The patch that this nanobody covered on the head-to-tail stopper from Actinomycetes was made mostly of beta strands, with a few loop residues, including a proline and a serine at one edge. What is described here as an effect on binding is a computed prediction, as are all the structures, and nothing was measured.

Target sequence: MIGRLYQQQVTIEPFTGEGANGALYGAAVTVRCRVQEAETYKRGRDGSADRHEVTETTTVYMPLATECPPRSRITLPSGQVGTATEVHRRAVPARMAHLEVHVV

Starting nanobody: QVQLQESGGGLVEAGGSLRLSCLGSGLISSLIWLGWFRQAPGKEREFVASIPSGGDTTNYADSVKGRFTISRDNAKNTVYLQMSSLKPEDTAVYYCAGRPSGRNLVWGQGTQVTVSS

Residues are numbered sequentially along each chain, without an antibody numbering scheme. Each step was made on the best design so far and compared with it.

## Step 1: S101G

The nanobody's S101, in CDR3, began with a hydrogen bond to the target's E13. In the S101G variant, predicted recognition of the target was better, and the substitution was kept. Glycine only grazed E13, but the nanobody's R103 gained hydrogen bonds to the target's T83 and the backbone of V81, and also rested against V81. A more flexible loop may have let that arginine settle.

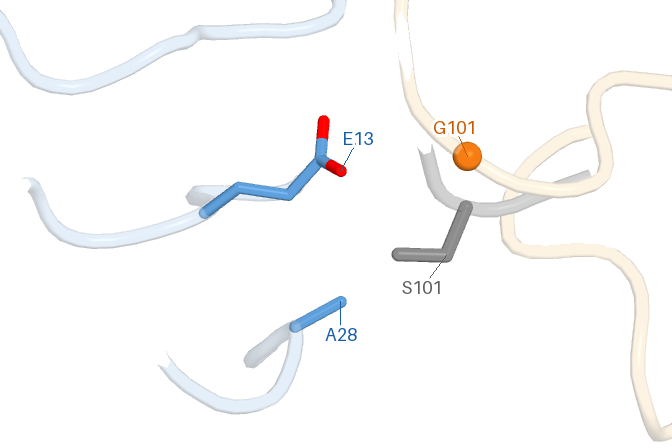
S101G near the target's E13 and A28, with the old side chain gray, the new one orange and target residues blue. Here and below, any dashes link polar atoms that lie close in one sampled model; the text goes by what most predictions agree on, which may be fewer bonds.

## Step 2: I32K

In CDR1, I32 lay against the target's T11 and hydrogen-bonded to it through its own backbone. Following I32K, predicted binding was sharply reduced, and isoleucine stayed. No reliable bound arrangement emerged. A flexible, charged lysine was probably a poor replacement for a compact nonpolar contact, even with the target's acidic E13 nearby.

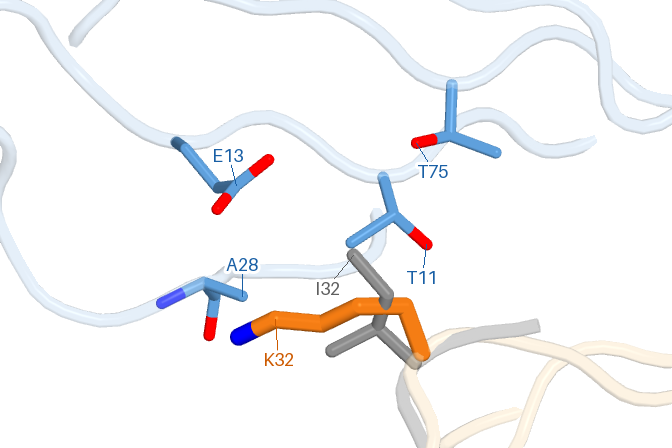
I32K, overlaid on the earlier pose, with the target's T11, E13, A28 and T75.

## Step 3: R99K

R99 in CDR3 leaned on the target's T75 and V81 and hydrogen-bonded to the backbone of G79. When modeled, R99K appeared to impair binding severely, and it was dropped. The nanobody could no longer be placed with confidence. Lysine keeps the charge, so arginine's reach and flat, hydrogen-bonding tip were probably what counted.

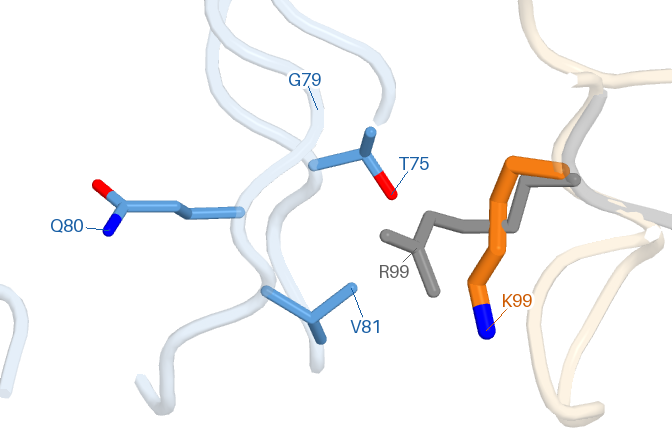
R99K, overlaid on the earlier pose, with the target's T75, G79, Q80 and V81.

## Step 4: I32W

This step put tryptophan in place of I32, the CDR1 contact with the target's T11. I32W was expected to weaken the complex greatly and was discarded. The model gave no dependable pose, perhaps because the double ring was too bulky to lie against this strand.

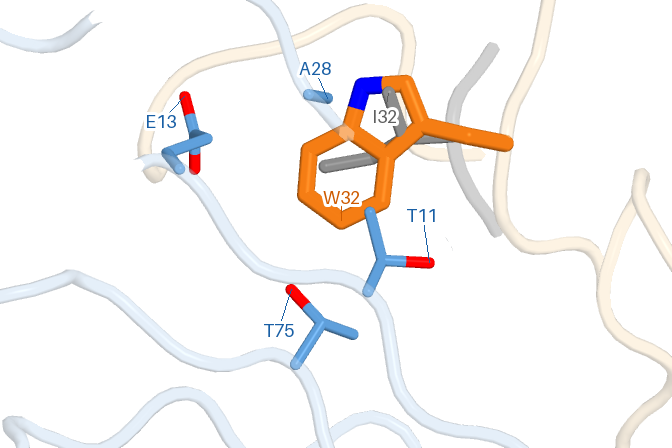
I32W with the target's T11, E13, A28 and T75.

## Step 5: T57I

T57 in CDR2 touched the target's Q8 and Q9, with side-chain hydrogen bonds to Q9 and R32 and a backbone bond to Q9. In the T57I variant, computed recognition was better, making this the best design so far. Isoleucine gave up the side-chain bonds, kept the backbone one, and packed against Q7, Q8, Q9 and R32. Long polar side chains have nonpolar stems, and isoleucine probably covered more of them while keeping threonine's branch next to the backbone.

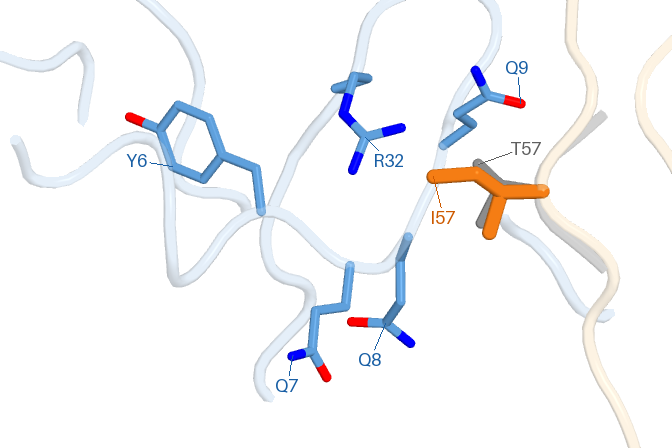
T57I with the target's Y6, Q7, Q8, Q9 and R32.

## Step 6: I57N and R99A

Two substitutions came together: I57N at the contact with the target's Q7 to Q9 and R32, and R99A at the contact with T75, G79 and V81. Following the pair, predicted binding fell steeply, and neither was kept. No convincing complex was found. Each plausibly removed useful packing, but their shares of the loss could not be separated.

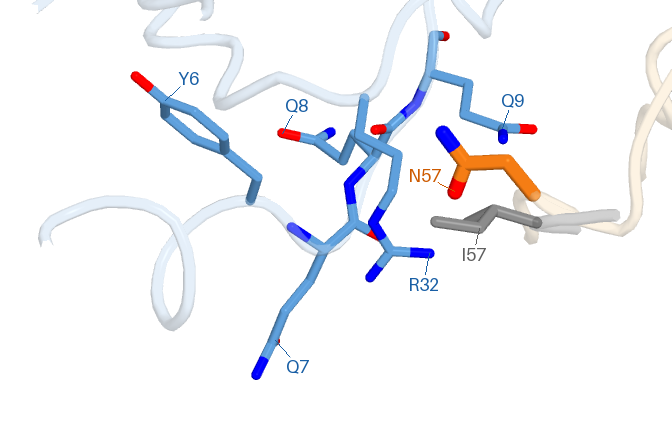
I57N, overlaid on the earlier pose, with the target's Y6, Q7, Q8, Q9 and R32.

## Step 7: I32Y

Tyrosine was next to replace I32, which still rested on the target's T11. In the model, I32Y appeared to impair binding, so isoleucine remained. The tyrosine touched T11, E13 and A28, and its backbone hydrogen-bonded to T11. These wider contacts did not explain the loss, though an aromatic ring may simply fit this spot less well.

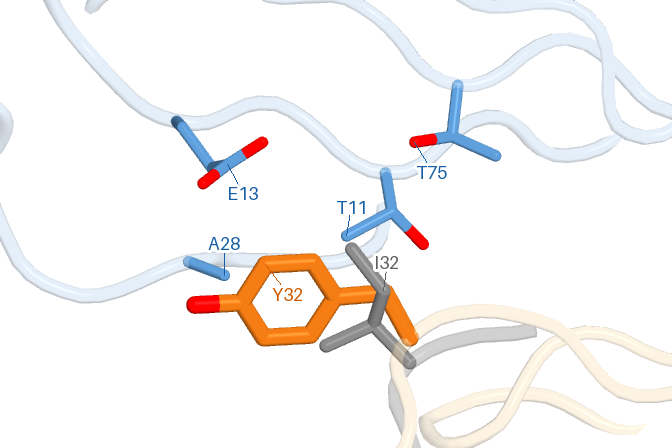
I32Y with the target's T11, E13, A28 and T75.

## Step 8: S50D

S50 in CDR2 hydrogen-bonded to the backbone of the target's P77. S50D was expected to leave the complex much weaker and was set aside. No trustworthy pose remained. A proline backbone offers only a carbonyl oxygen, to which serine can donate a hydrogen bond and charged aspartate cannot, a likely reason for the loss.

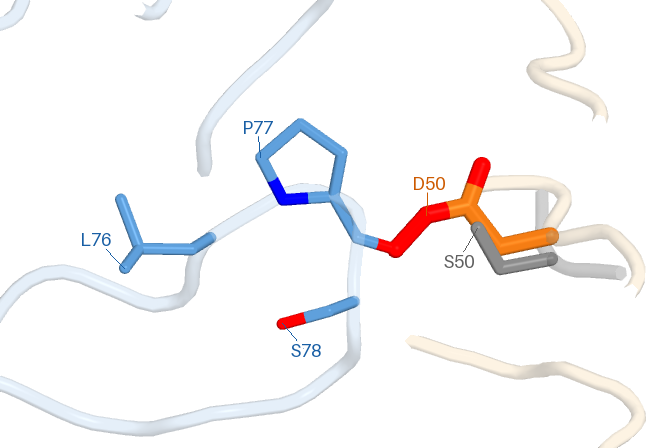
S50D with the target's L76, P77 and S78.

## Step 9: I32L and G101S

This step combined I32L, at the contact with the target's T11, with G101S, which restored serine where glycine had grazed E13. In the double variant, predicted recognition was better, and both substitutions were carried forward.

L32 touched both T11 and E13, S101 hydrogen-bonded to E13 and R73, and the nanobody's W33 gained packing against P77. Meanwhile, the nanobody's G102 lost its backbone bond to E13, and R103 let go of V81. Neither substitution could be credited alone. Since removing this serine had helped earlier, its value may depend on its neighbors.

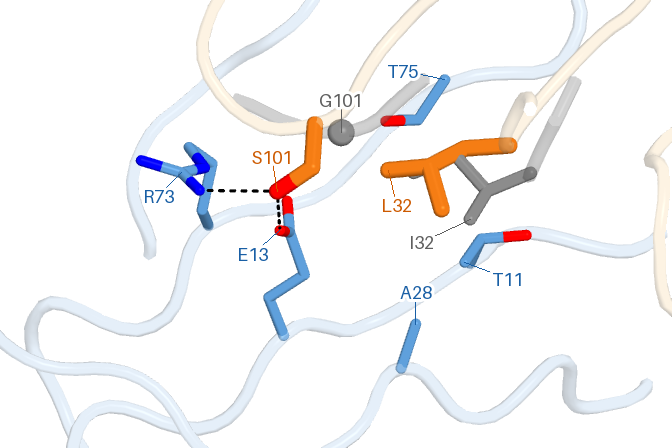
I32L and G101S with the target's T11, E13, A28, R73 and T75.

## Step 10: P52R

P52 in CDR2 sat against the target's Q9 and T30. Following P52R, computed binding was greatly reduced, and proline was retained. The binding geometry became uncertain. A long, charged arginine may have crowded the strands, and the loop may also have missed proline's rigidity.

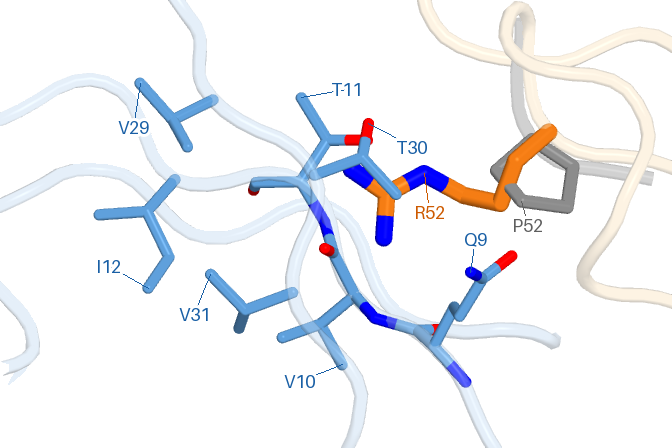
P52R, overlaid on the earlier pose, with the target's Q9 to I12 and V29 to V31.

## Step 11: I57L

I57, lying across the target's Q7, Q8, Q9 and R32, was exchanged for its isomer leucine. As modeled, I57L appeared to impair binding heavily, and it was not adopted. Leucine touched the same residues and kept the backbone bond to Q9, so the contacts offered no explanation. Branching next to the backbone, shared by threonine and isoleucine, may help hold this segment in shape.

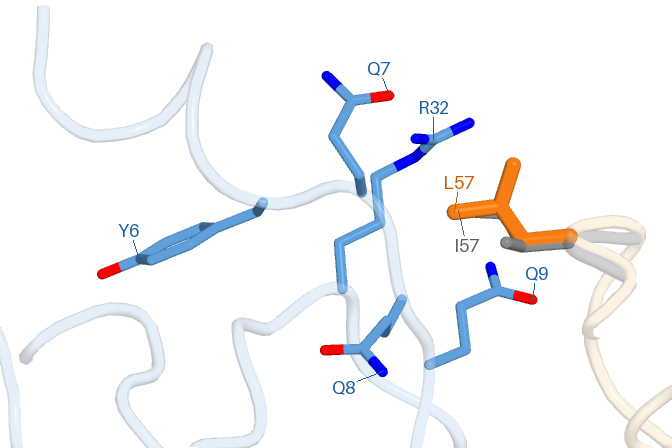
I57L with the target's Y6, Q7, Q8, Q9 and R32.

## Step 12: W33N

W33 in CDR1 spread over the target's T75, P77, S78 and G79 and hydrogen-bonded to the backbone of P77. W33N was expected to weaken the complex drastically and was rejected. The model could not settle on a pose. Asparagine can donate a hydrogen bond, but probably could not replace the broad ring surface.

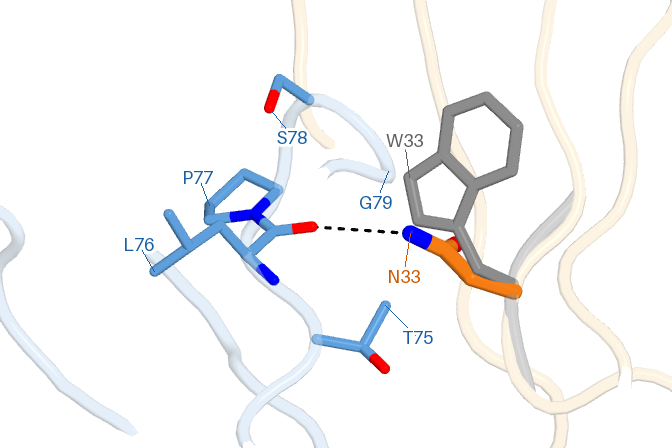
W33N with the target's T75 to G79.

## Step 13: W33T

The same tryptophan, covering the target's T75 and P77 to G79, was then changed to threonine. In the W33T variant, predicted recognition was far poorer, so W33 stayed. Again there was no credible pose, suggesting that small side chains leave too much of this loop uncovered.

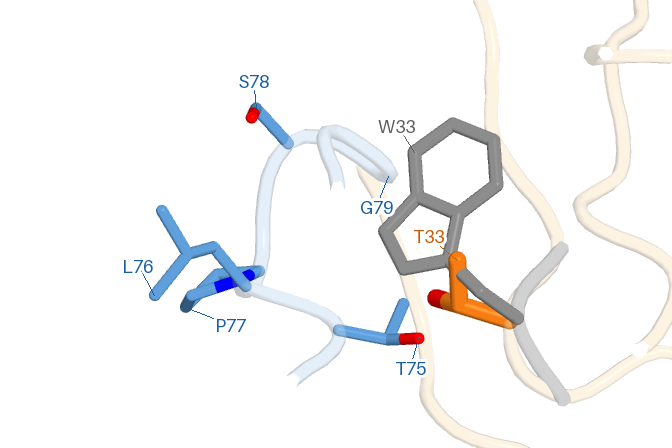
W33T with the target's T75 to G79.

## Step 14: S50Y and S101D

Two serines changed at once, with S50Y at the hydrogen bond to the target's P77 backbone and S101D at the bonds to E13 and R73. Following these substitutions, modeled binding dropped sharply, and both serines were kept. No reliable complex was obtained. Tyrosine may have been too large, and aspartate may have been repelled by E13, but this step could not distinguish the two.

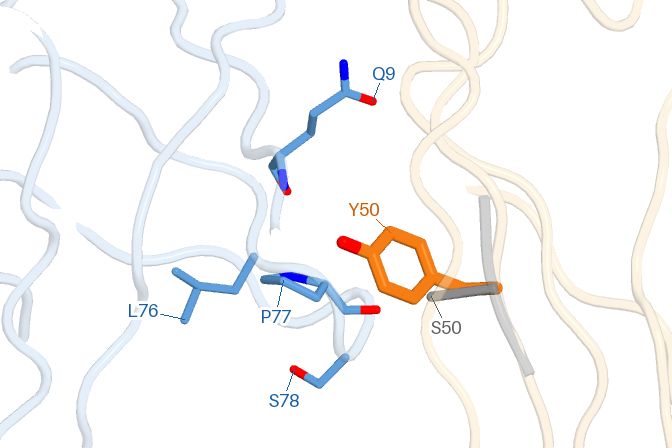
S50Y, overlaid on the earlier pose, with the target's Q9, L76, P77 and S78.

## Step 15: G54E

G54 in CDR2 only brushed the target's T30. In the model, G54E appeared to impair binding substantially, and glycine remained. The nanobody shifted on the target, with glutamate making only faint contact with A28 and T30. The loop may need a backbone shape that glycine adopts most easily.

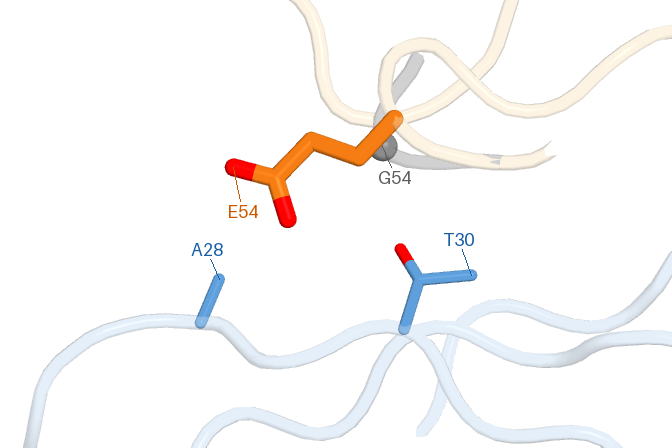
G54E with the target's A28 and T30.

## Step 16: S50Y

Here S50, the hydrogen-bond partner of the target's P77 backbone, became tyrosine with no accompanying change. S50Y was expected to weaken the complex severely and was discarded. The pose was again unreliable, so this substitution alone could account for step 14. Tyrosine has a hydroxyl too, but probably holds it too far out for this tight space.

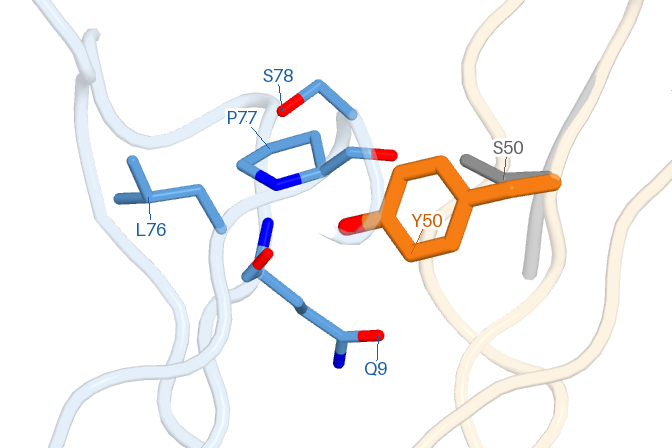
S50Y, overlaid on the earlier pose, with the target's Q9, L76, P77 and S78.

## The resulting design

The best design overall came from step 9 and differed from the start by I32L and T57I, with serine back at 101. Its predicted binding was far better than the starting nanobody's, although the modeled interface was only moderately confident.

Final nanobody: QVQLQESGGGLVEAGGSLRLSCLGSGLISSLLWLGWFRQAPGKEREFVASIPSGGDITNYADSVKGRFTISRDNAKNTVYLQMSSLKPEDTAVYYCAGRPSGRNLVWGQGTQVTVSS

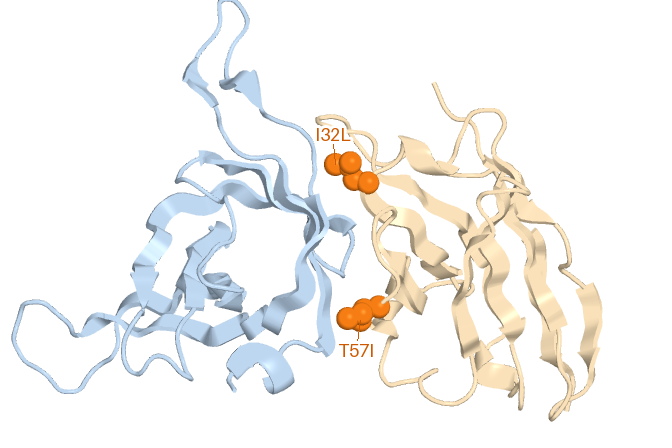
The whole final complex, with the target pale blue, the nanobody pale orange and the side chains that differ from the start as orange spheres.

## What this target wants

Around the target's T75 to V81, the predictions favored a broad aromatic ring at nanobody position 33, a small hydrogen-bond donor at 50 and arginine at 99. Along the strands, they favored isoleucine at 57 against Q7 to Q9 and R32, proline at 52, glycine at 54, and a medium-sized aliphatic residue at 32 over T11. Position 101 was more flexible, with glycine favored over serine alongside I32, and serine present alongside L32 in the best design.

The predictions argued against shrinking W33, putting bulk or negative charge at 50, placing lysine or aromatic rings at 32, and introducing long charged side chains at 52 or 54. Even R99K and I57L were strongly disfavored, so a binder for this surface probably needs the right side-chain shape as well as the right charge and polarity.